The starting design was a 66-residue minibinder whose three helices lay against a surface made mostly of loops on a NeuD-family sugar O-acyltransferase from Cyclobacterium xiamenense.

Target sequence: MIIAGAGGHALEVYDALLVTHPDSSLFFFDDVRENLLSLRNRPVLKSAAEIQANFRSEFAFVLGVGTPKIRYALHGFLSGLGGRYRGILGQHTVLSDRSQCQNCDIMHFAYIGSSVAIGTATLVNVGAQVHHEAIIGKFSEISPGAIILGRATIGNFSFVGSGAVVLPNVTIGDHVVVGAGSVVTRDIPDFCKVVGVPGRVVGKIDPIKNGDQ

Starting design: MDEDVKKKAKDLTIEELKVLLAYMRRQQIIYDSGYDPGYSDEEYEEIIQFIAEMIKLLERLLKERQ

Predicted structure:
Amino acid sequence: MIIAGAGGHALEVYDALLVTHPDSSLFFFDDVRENLLSLRNRPVLKSAAEIQANFRSEFAFVLGVGTPKIRYALHGFLSGLGGRYRGILGQHTVLSDRSQCQNCDIMHFAYIGSSVAIGTATLVNVGAQVHHEAIIGKFSEISPGAIILGRATIGNFSFVGSGAVVLPNVTIGDHVVVGAGSVVTRDIPDFCKVVGVPGRVVGKIDPIKNGDQ
Amino acid sequence: MDEDVKKKAKDLTIEELKVLLAYMRRQQIIYDSGYDPGYSDEEYEEIIQFIAEMIKLLERLLKERQ
């Protein structure tokens, strides 16, 4: 199994995996830091060639990064090499049986309410709350301690910052950044940055730059 | 208080009311302590006013459901 990334979140993912899979053959993948060849006494693979040398045809991987864009890039890269993405389920989670969140990362102390739907490879981080009937798209991040209230919608590739709150029935579009500690009271269009209490749009994300999402 | 905010707050369950009220009370303590990430005086006053109005609204809604 490969942990994609070798930073702080990858260490949290490593620790979480050891609880449920203590005997797992674990590798990290990181093609950024040239001198990092070992982490937690596990190999750090640096390239497609090194992955293929260690895995013949198929392997499982988890995402050890939080940023939506980087999660998407690593997911695509490893899937293209025959990797199968696996969601993480942290300890001390509350997860309703009526929710659809099988293919995403749910970190420690997260709350997932009734009839919640969460898209592929979205990260619900430590202590985040997703309340009843909320819908979250793919490759998004609900950062630590953020609160998504009932029937709210979060789009694809969107980031809800640490400790932010999204009011009920609010729709947040795709590629939105909600600043940490914001209280979002109104619908937010795609490609917007929102900050404040109450939240206000303070900028747009250039669609040309998002062409390499 | 914005009427859209009032309408959205009425959709909260009792548990969500308690969660949001506790959240807004913590925000009040933070901002009352002089937290200032670079807001203008006008922005700061708007934040303080919004927090106070939200707390009042949530306290009323919670009382009505008990």
């Amino acid at each position: 199994m490969i942990i994609a990334g070798a930073g702080g979140h990858a260490l949290e993912v490593y620790d979480a995996l050891l609880v449920t899979h203590p005997d797992s053959s674990l590798f990290f993948f990181d093609d950024v830091r040239e001198n990092l060849l070992s982490l937690r006494n596990r190999p750090v693979l640096k390239s497609a060639a090194e992955i293929q040398a260690n895995f013949r045809s198929e392997f499982a991987f988890v995402l050890g990064v939080g940023t939506p864009k980087i999660r998407y890039a690593l997911h695509g890269f490893l899937s293209g090499l025959g990797g199968r993405y696996r969601g993480i389920l942290g300890q001390h989670t509350v997860l309703s049986d009526r929710s659809q969140c099988q293919n995403c990362d749910i970190m420690h102390f997260a709350y997932i309410g009734s009839s919640v739907a969460i898209g592929t490879a979205t990260l619900v981080n430590v202590g985040a709350q997703v309340h009843h009937e909320a819908i979250i798209g793919k490759f998004s991040e609900i950062s630590p301690g953020a609160i998504i209230l009932g029937r709210a919608t979060i789009g694809n590739f969107s980031f809800v910052g640490s400790g932010a709150v999204v009011l009920p029935n609010v729709t947040i579009g795709d590629h939105v950044v909600v600043g940490a500690g914001s209280v979002v009271t109104r619908d937010i269009p795609d490609f917007c940055k929102v900050v404040g209490v109450p939240g206000r749009v303070v900028g747009k994300i250039d669609p040309i730059k998002n062409g390499d999402q | 208080m914005d009427e859209d905010v009032k309408k959205k707050a009425k959709d909260l369950t009792i548990e969500e009311l308690k969660v949001l009220l506790a959240y807004m009370r913590r925000q009040q303590i933070i901002y009352d302590s002089g937290y200032d990430p670079g807001y203008s005086d006008e922005e700061y006053e708007e934040i303080i006013q919004f927090i106070a109005e939200m707390i009042k609204l949530l306290e009323r809604l919670l009382k009505e459901r008990q």

All structures and binding effects described here were inferred by computation, and none was measured.

Near the binder's N terminus, Asp2 formed a salt bridge with target Arg186. In helix 1, Lys8 lay against target Leu167, Val170 and Thr185, and Asp11 hydrogen-bonded to target Asn169. Helix 2 made hydrogen bonds through Glu16 and Tyr23, while Val19 and Leu20 rested on target Ile147 and Leu149, respectively. Helix 3 gathered Ile47, Phe50 and Ile51 around target Val197 and paired Glu43 with target Arg200. Each variant was compared with its parent, the best design up to that point, and all substitutions were in the binder.

The first variant, Tyr31Ile with Phe50Leu, was predicted to bind far more weakly. The Phe50 ring had covered target Val183, Thr185, Val197 and Pro198, whereas Tyr31 only grazed Val197. The variant could not be placed reliably on the target, perhaps because leucine filled this largely nonpolar patch less completely.

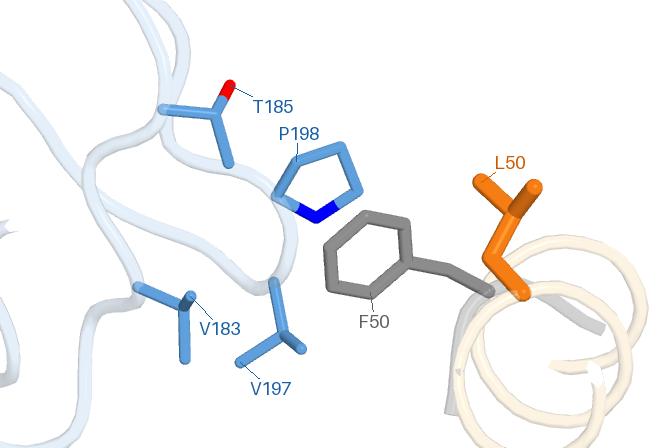
Phe50Leu is overlaid on the parent's pose, with the old side chain gray, the new one orange, and target Val183, Thr185, Val197 and Pro198 blue. Dashes in these pictures mark polar contacts in a single prediction; only those that persist from model to model count as bonds in the text.

Glu16Leu with Phe50Asn was expected to reduce affinity greatly, and gave no dependable complex. Glu16 had hydrogen-bonded to target His132 and the Gly150 backbone while resting against His131 and Leu149. A leucine side chain cannot make those bonds, and asparagine is a small, polar replacement for a phenyl ring.

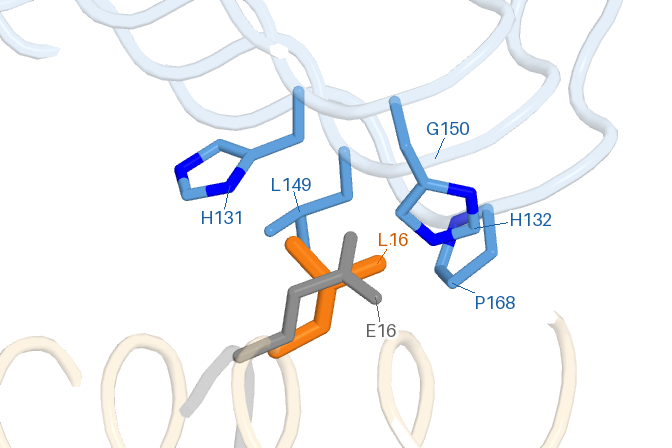
Glu16Leu is overlaid on the parent's pose beside target His131, His132, Leu149 and Gly150.

Combining Asp2Tyr and Tyr31Asp produced a much poorer predicted binder of uncertain orientation. Tyrosine lacks the charge that had paired with target Arg186, and aspartate may have been ill suited to the nonpolar edge at target Val197.

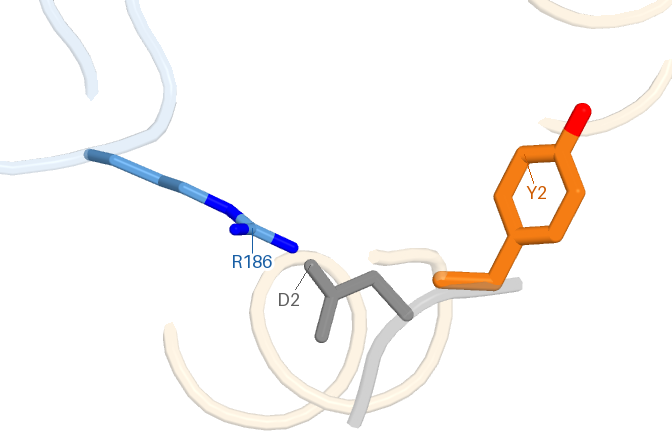
Asp2Tyr is shown with target Arg186.

Asp2Glu with Lys8Ile was strongly disfavored by the calculation, which found no clear binding mode. Glutamate preserved the charge at position 2 but altered its reach. Short, branched isoleucine may have been unable to follow lysine's path across target Leu167, Val170 and Thr185.

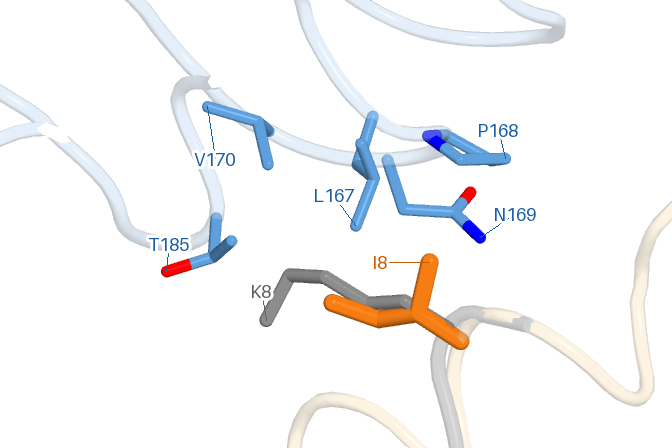
Lys8Ile is shown with target Leu167, Pro168, Asn169, Val170 and Thr185.

Val19Thr with Tyr23Ala left predicted affinity about the same. Threonine, similar in shape to valine, still met target Ile147. Alanine gave up tyrosine's hydrogen bond to the target Gly163 backbone and its packing against Val165 and Val183, only brushing Ile147 and Val165. Binder Thr13 also left target His132. New contacts may have compensated: binder Lys8 and Leu20 reached target Pro168 and Leu167, respectively, and Asp11 formed a salt bridge with target Arg151. The starting design remained the parent.

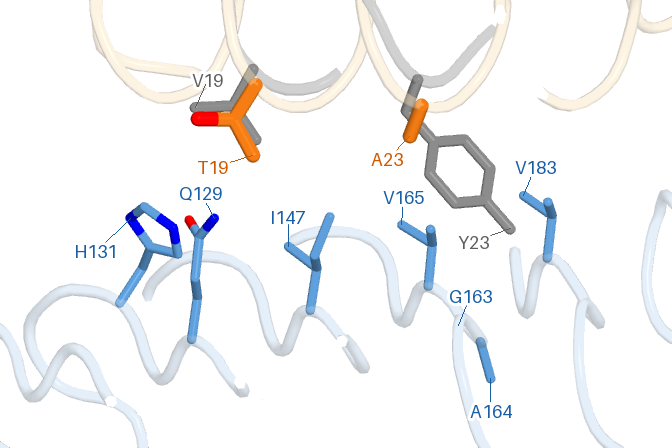
Tyr23Ala and Val19Thr are shown with target Ile147, Gly163, Val165 and Val183.

The variant carrying Glu16Val and Glu43Met was expected to be a far weaker binder. Its placement was unresolved, but neither nonpolar replacement could supply the carboxylates that had engaged target His132, Gly150 and Arg200.

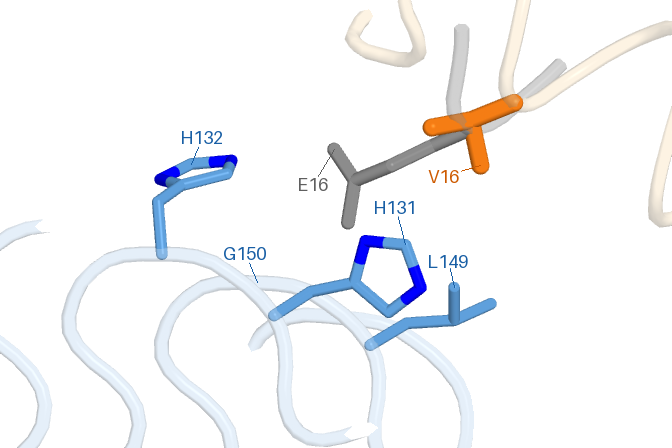
Glu16Val is shown with target His131, His132, Leu149 and Gly150.

Lys8Thr with Glu16Lys sharply reduced predicted affinity and yielded no trustworthy complex. Threonine shortened the side chain that had lain along target Leu167. Lysine reversed the charge at position 16 and, unlike glutamate, cannot accept hydrogen bonds through its charged tip.

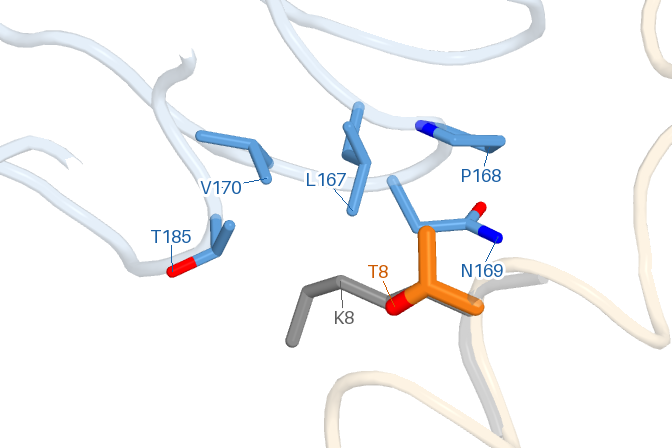
Lys8Thr is overlaid on the parent's pose near target Leu167, Val170 and Thr185.

Glu16Gln with Phe50Met was also predicted to bind much more weakly, with no settled position on the target. Glutamine retains hydrogen-bonding ability and methionine is hydrophobic, so the result suggested that the charge of Glu16, the ring of Phe50, or both mattered specifically.

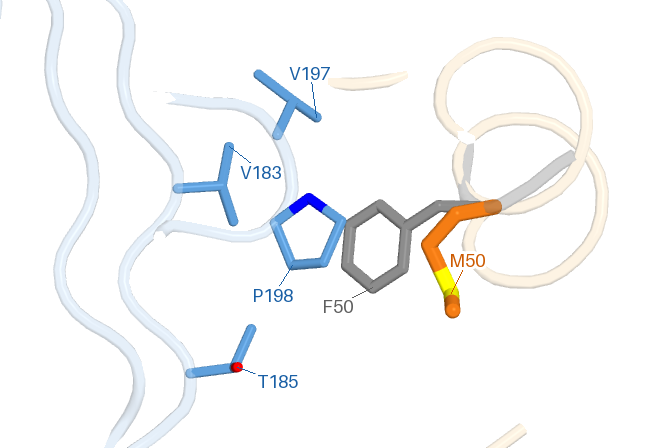
Phe50Met is overlaid on the parent's pose against target Val183, Thr185, Val197 and Pro198.

Met24Gln and Glu43Gln together made a far poorer predicted binder. Position 24 skimmed target Val183 before and after, but neutral Gln43 lost the salt bridge to target Arg200 and found no lasting replacement. Binder Tyr23 also exchanged target Val183 for Ile147. The missing ion pair was a plausible cause, though it was not isolated.

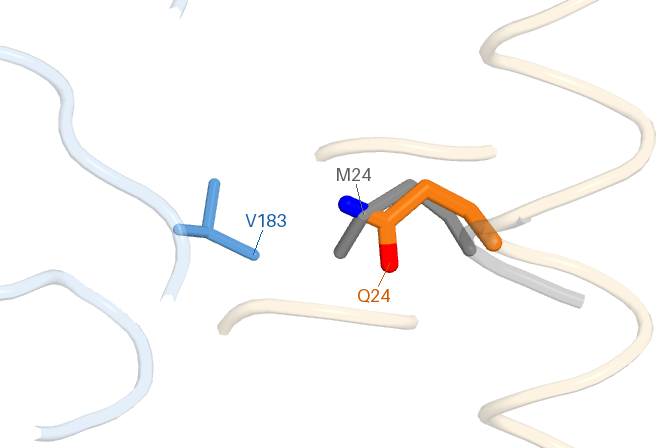
Met24Gln is shown with target Val183.

Leu12Phe with Glu43Ser was heavily disfavored by the calculation. Phe12 kept leucine's contact with target Pro168 but traded Leu149 for Leu167, and Ser43 scarcely reached target Arg200. Binder Lys8, Asp11 and Thr13 lost their respective contacts with target Val170, Asn169 and His132. Gains by binder Glu16 and Leu20, including a salt bridge from Glu16 to target Arg151, apparently did not compensate.

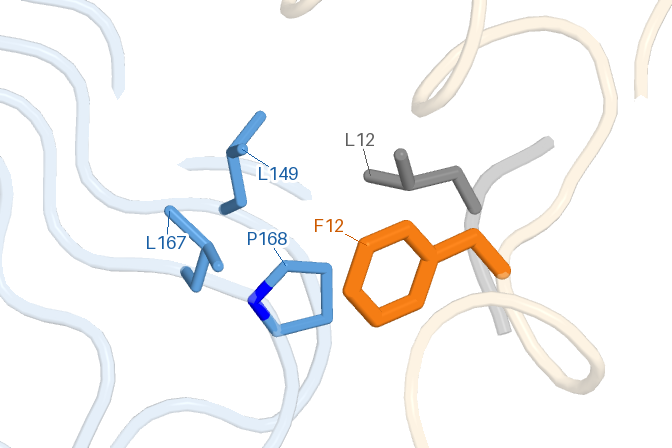
Leu12Phe is shown with target Leu149, Leu167 and Pro168.

Phe50Leu with Ile51Leu was expected to reduce affinity severely, and no reliable arrangement emerged. Both original residues had pressed against target Val197. Because both replacements were hydrophobic, side-chain size and shape probably mattered here too.

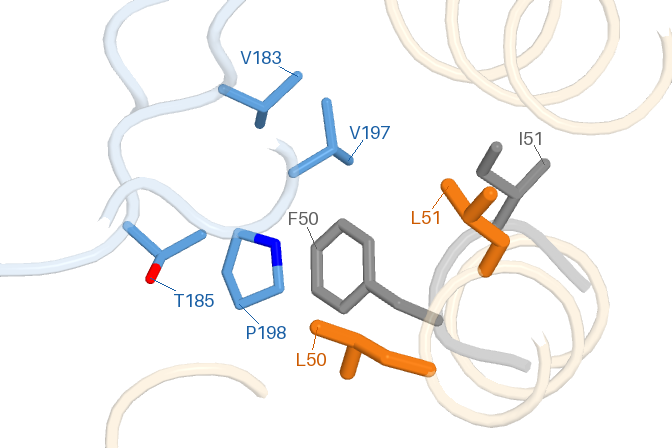
Phe50Leu and Ile51Leu are shown with target Val183, Thr185, Val197 and Pro198.

With Met24Val and Phe50Asp, the design was predicted to bind far more weakly and could not be positioned with confidence. Met24 had only a marginal contact to lose, with target Val183. Aspartate in place of Phe50 would set a charge against a largely nonpolar patch, where shedding water is costly.

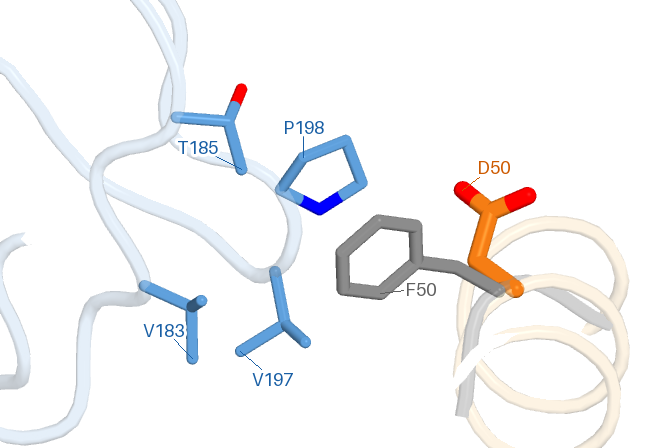
Phe50Asp is overlaid on the parent's pose against target Val183, Thr185, Val197 and Pro198.

Tyr31Gly with Met54Gly gave a much poorer predicted binder with no well-defined complex. The original residues only brushed target Val197 and Leu167, respectively, so contacts explained little. Glycine may instead have destabilized helices 2 and 3.

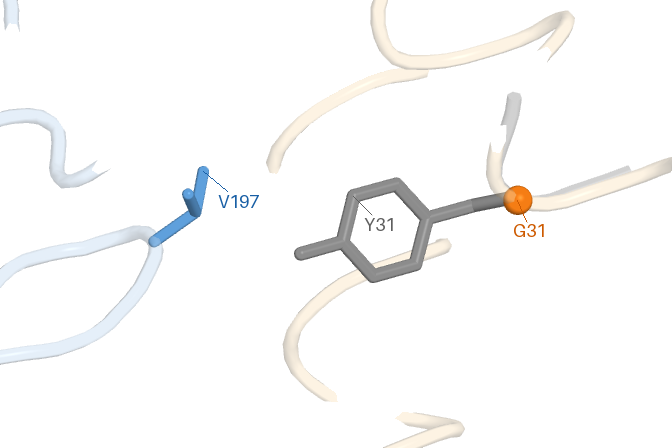
Tyr31Gly is shown with target Val197.

Pairing Leu20Phe with Phe50Asp was expected to give a far weaker binder, and its orientation was again uncertain. Besides placing a charge at position 50, this variant may have crowded target Leu149, where Leu20 had fitted.

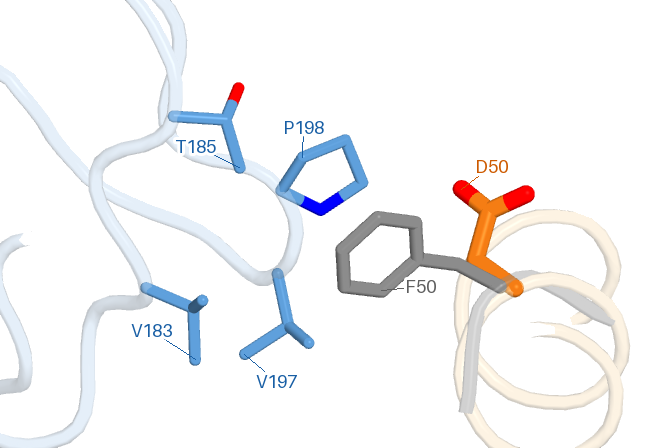
Phe50Asp is superimposed on the parent's pose with target Val183, Thr185, Val197 and Pro198.

Glu16Ile with Tyr23Phe greatly reduced predicted affinity, leaving no convincing binding mode. Both substitutions removed hydrogen-bonding groups. Since an earlier variant had tolerated alanine at position 23, losing the Glu16 bonds to target His132 and Gly150 seemed the likelier cause.

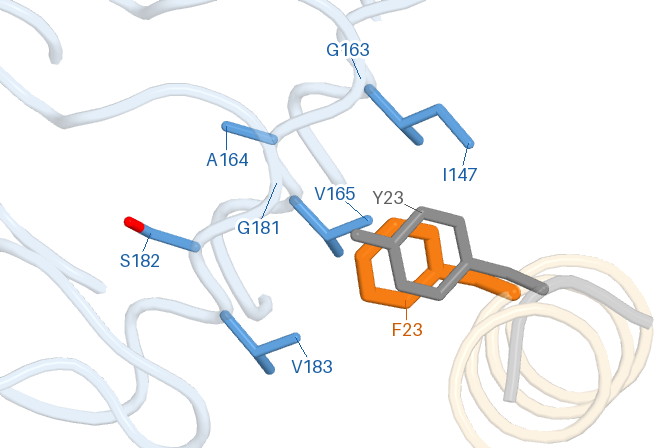
Tyr23Phe is overlaid on the parent's pose near target Gly163, Val165 and Val183.

Asp11Thr with Tyr23Ala was predicted to bind more tightly. Thr11 kept the hydrogen bond to target Asn169 without carrying a charge, while Ala23 again surrendered the bond to target Gly163 and only grazed Ile147 and Val165. Binder Lys8, Leu20 and Met24 gained packing against target Pro168, Leu167 and Val183, respectively, although Thr13 left target His132. Removing the bulky ring may have let its neighbors settle closer, but Tyr23Ala had brought no gain alongside Val19Thr, and neither substitution was tested alone. This variant became the parent.

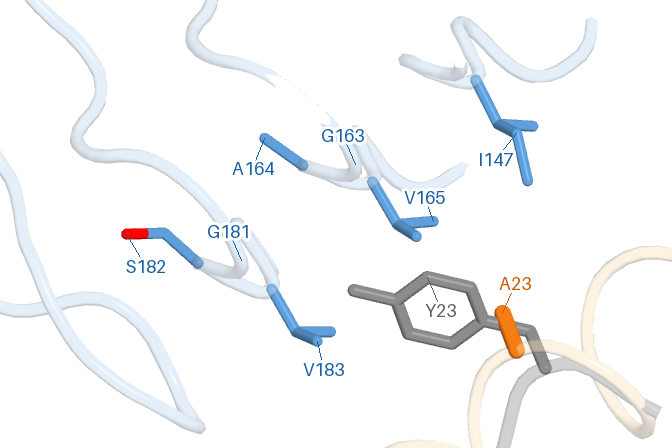
Tyr23Ala is shown with target Ile147, Gly163, Val165 and Val183.

In the new parent, Thr11Leu with Leu20Glu was strongly disfavored by the calculation and had no dependable placement. Leucine could not maintain a side-chain hydrogen bond to target Asn169, and glutamate would bring a charge to target Leu149 and Leu167, where Leu20 had made hydrophobic contact.

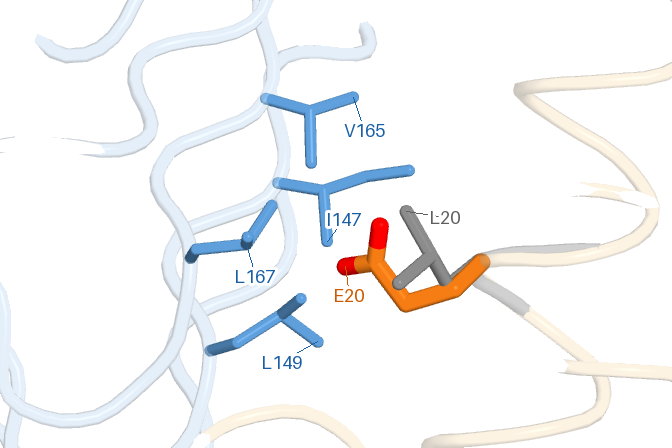
Leu20Glu is overlaid on the parent's pose near target Ile147, Leu149, Val165 and Leu167.

Glu15Phe with Gln27Lys was expected to enhance affinity. Glu15 had made no persistent contact, whereas Phe15 lay against target Tyr111 and His131, whose rings suit an aromatic partner. Lys27 retained glutamine's hydrogen bond to the target Gly181 backbone, added one to the Gly163 backbone, and rested on Val183. Its long chain and terminal amine thus engaged two target residues once contacted by Tyr23. Either substitution or both could have produced the gain, and both were kept.

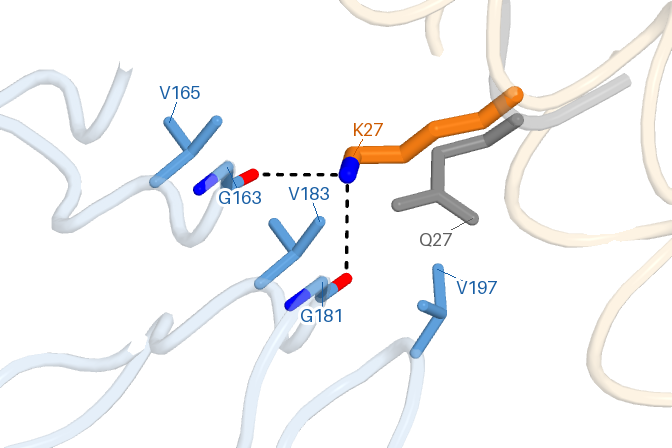
Gln27Lys is shown with target Gly163, Gly181 and Val183.

The best design therefore carried Asp11Thr, Glu15Phe, Tyr23Ala and Gln27Lys. It was a better predicted binder than the starting design, with a confidently modelled interface.

Final design: MDEDVKKKAKTLTIFELKVLLAAMRRKQIIYDSGYDPGYSDEEYEEIIQFIAEMIKLLERLLKERQ

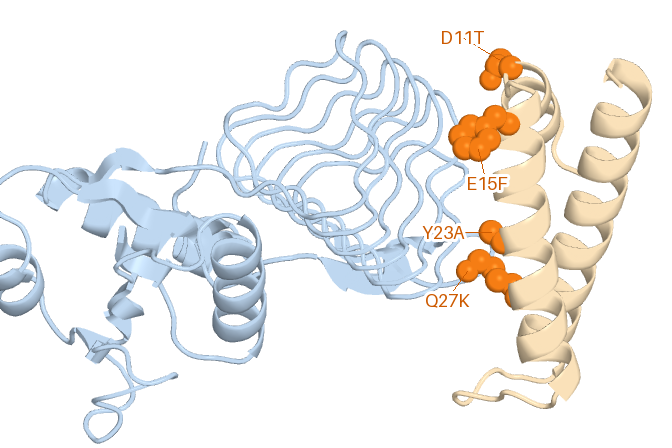
The final complex is shown with the target pale blue, the binder pale orange, and the side chains that differ from the start as orange spheres.

For this target, the predictions favored a binder with phenylalanine at position 50 covering target Val183, Thr185, Val197 and Pro198, flanked by binder Ile47 and Ile51, and glutamate at 16 bonding to target His132 and Gly150. Nonpolar side chains at 12, 19 and 20 covered target Ile147, Leu149 and Pro168, while Asp2, Lys8 and a small hydrogen-bonding residue at 11 held the N-terminal region against the target. The favored additions came in pairs: threonine at 11 with alanine at 23, then an aromatic ring at 15 with lysine at 27.

The predictions disfavored every variant that replaced Glu16 or Phe50, even conservatively, and those that put bulk or charge at position 20. They also argued for keeping Tyr31 and Glu43, although neither was among the steady contacts of the final interface. Because every variant carried two substitutions, the preference at any single position remained an inference.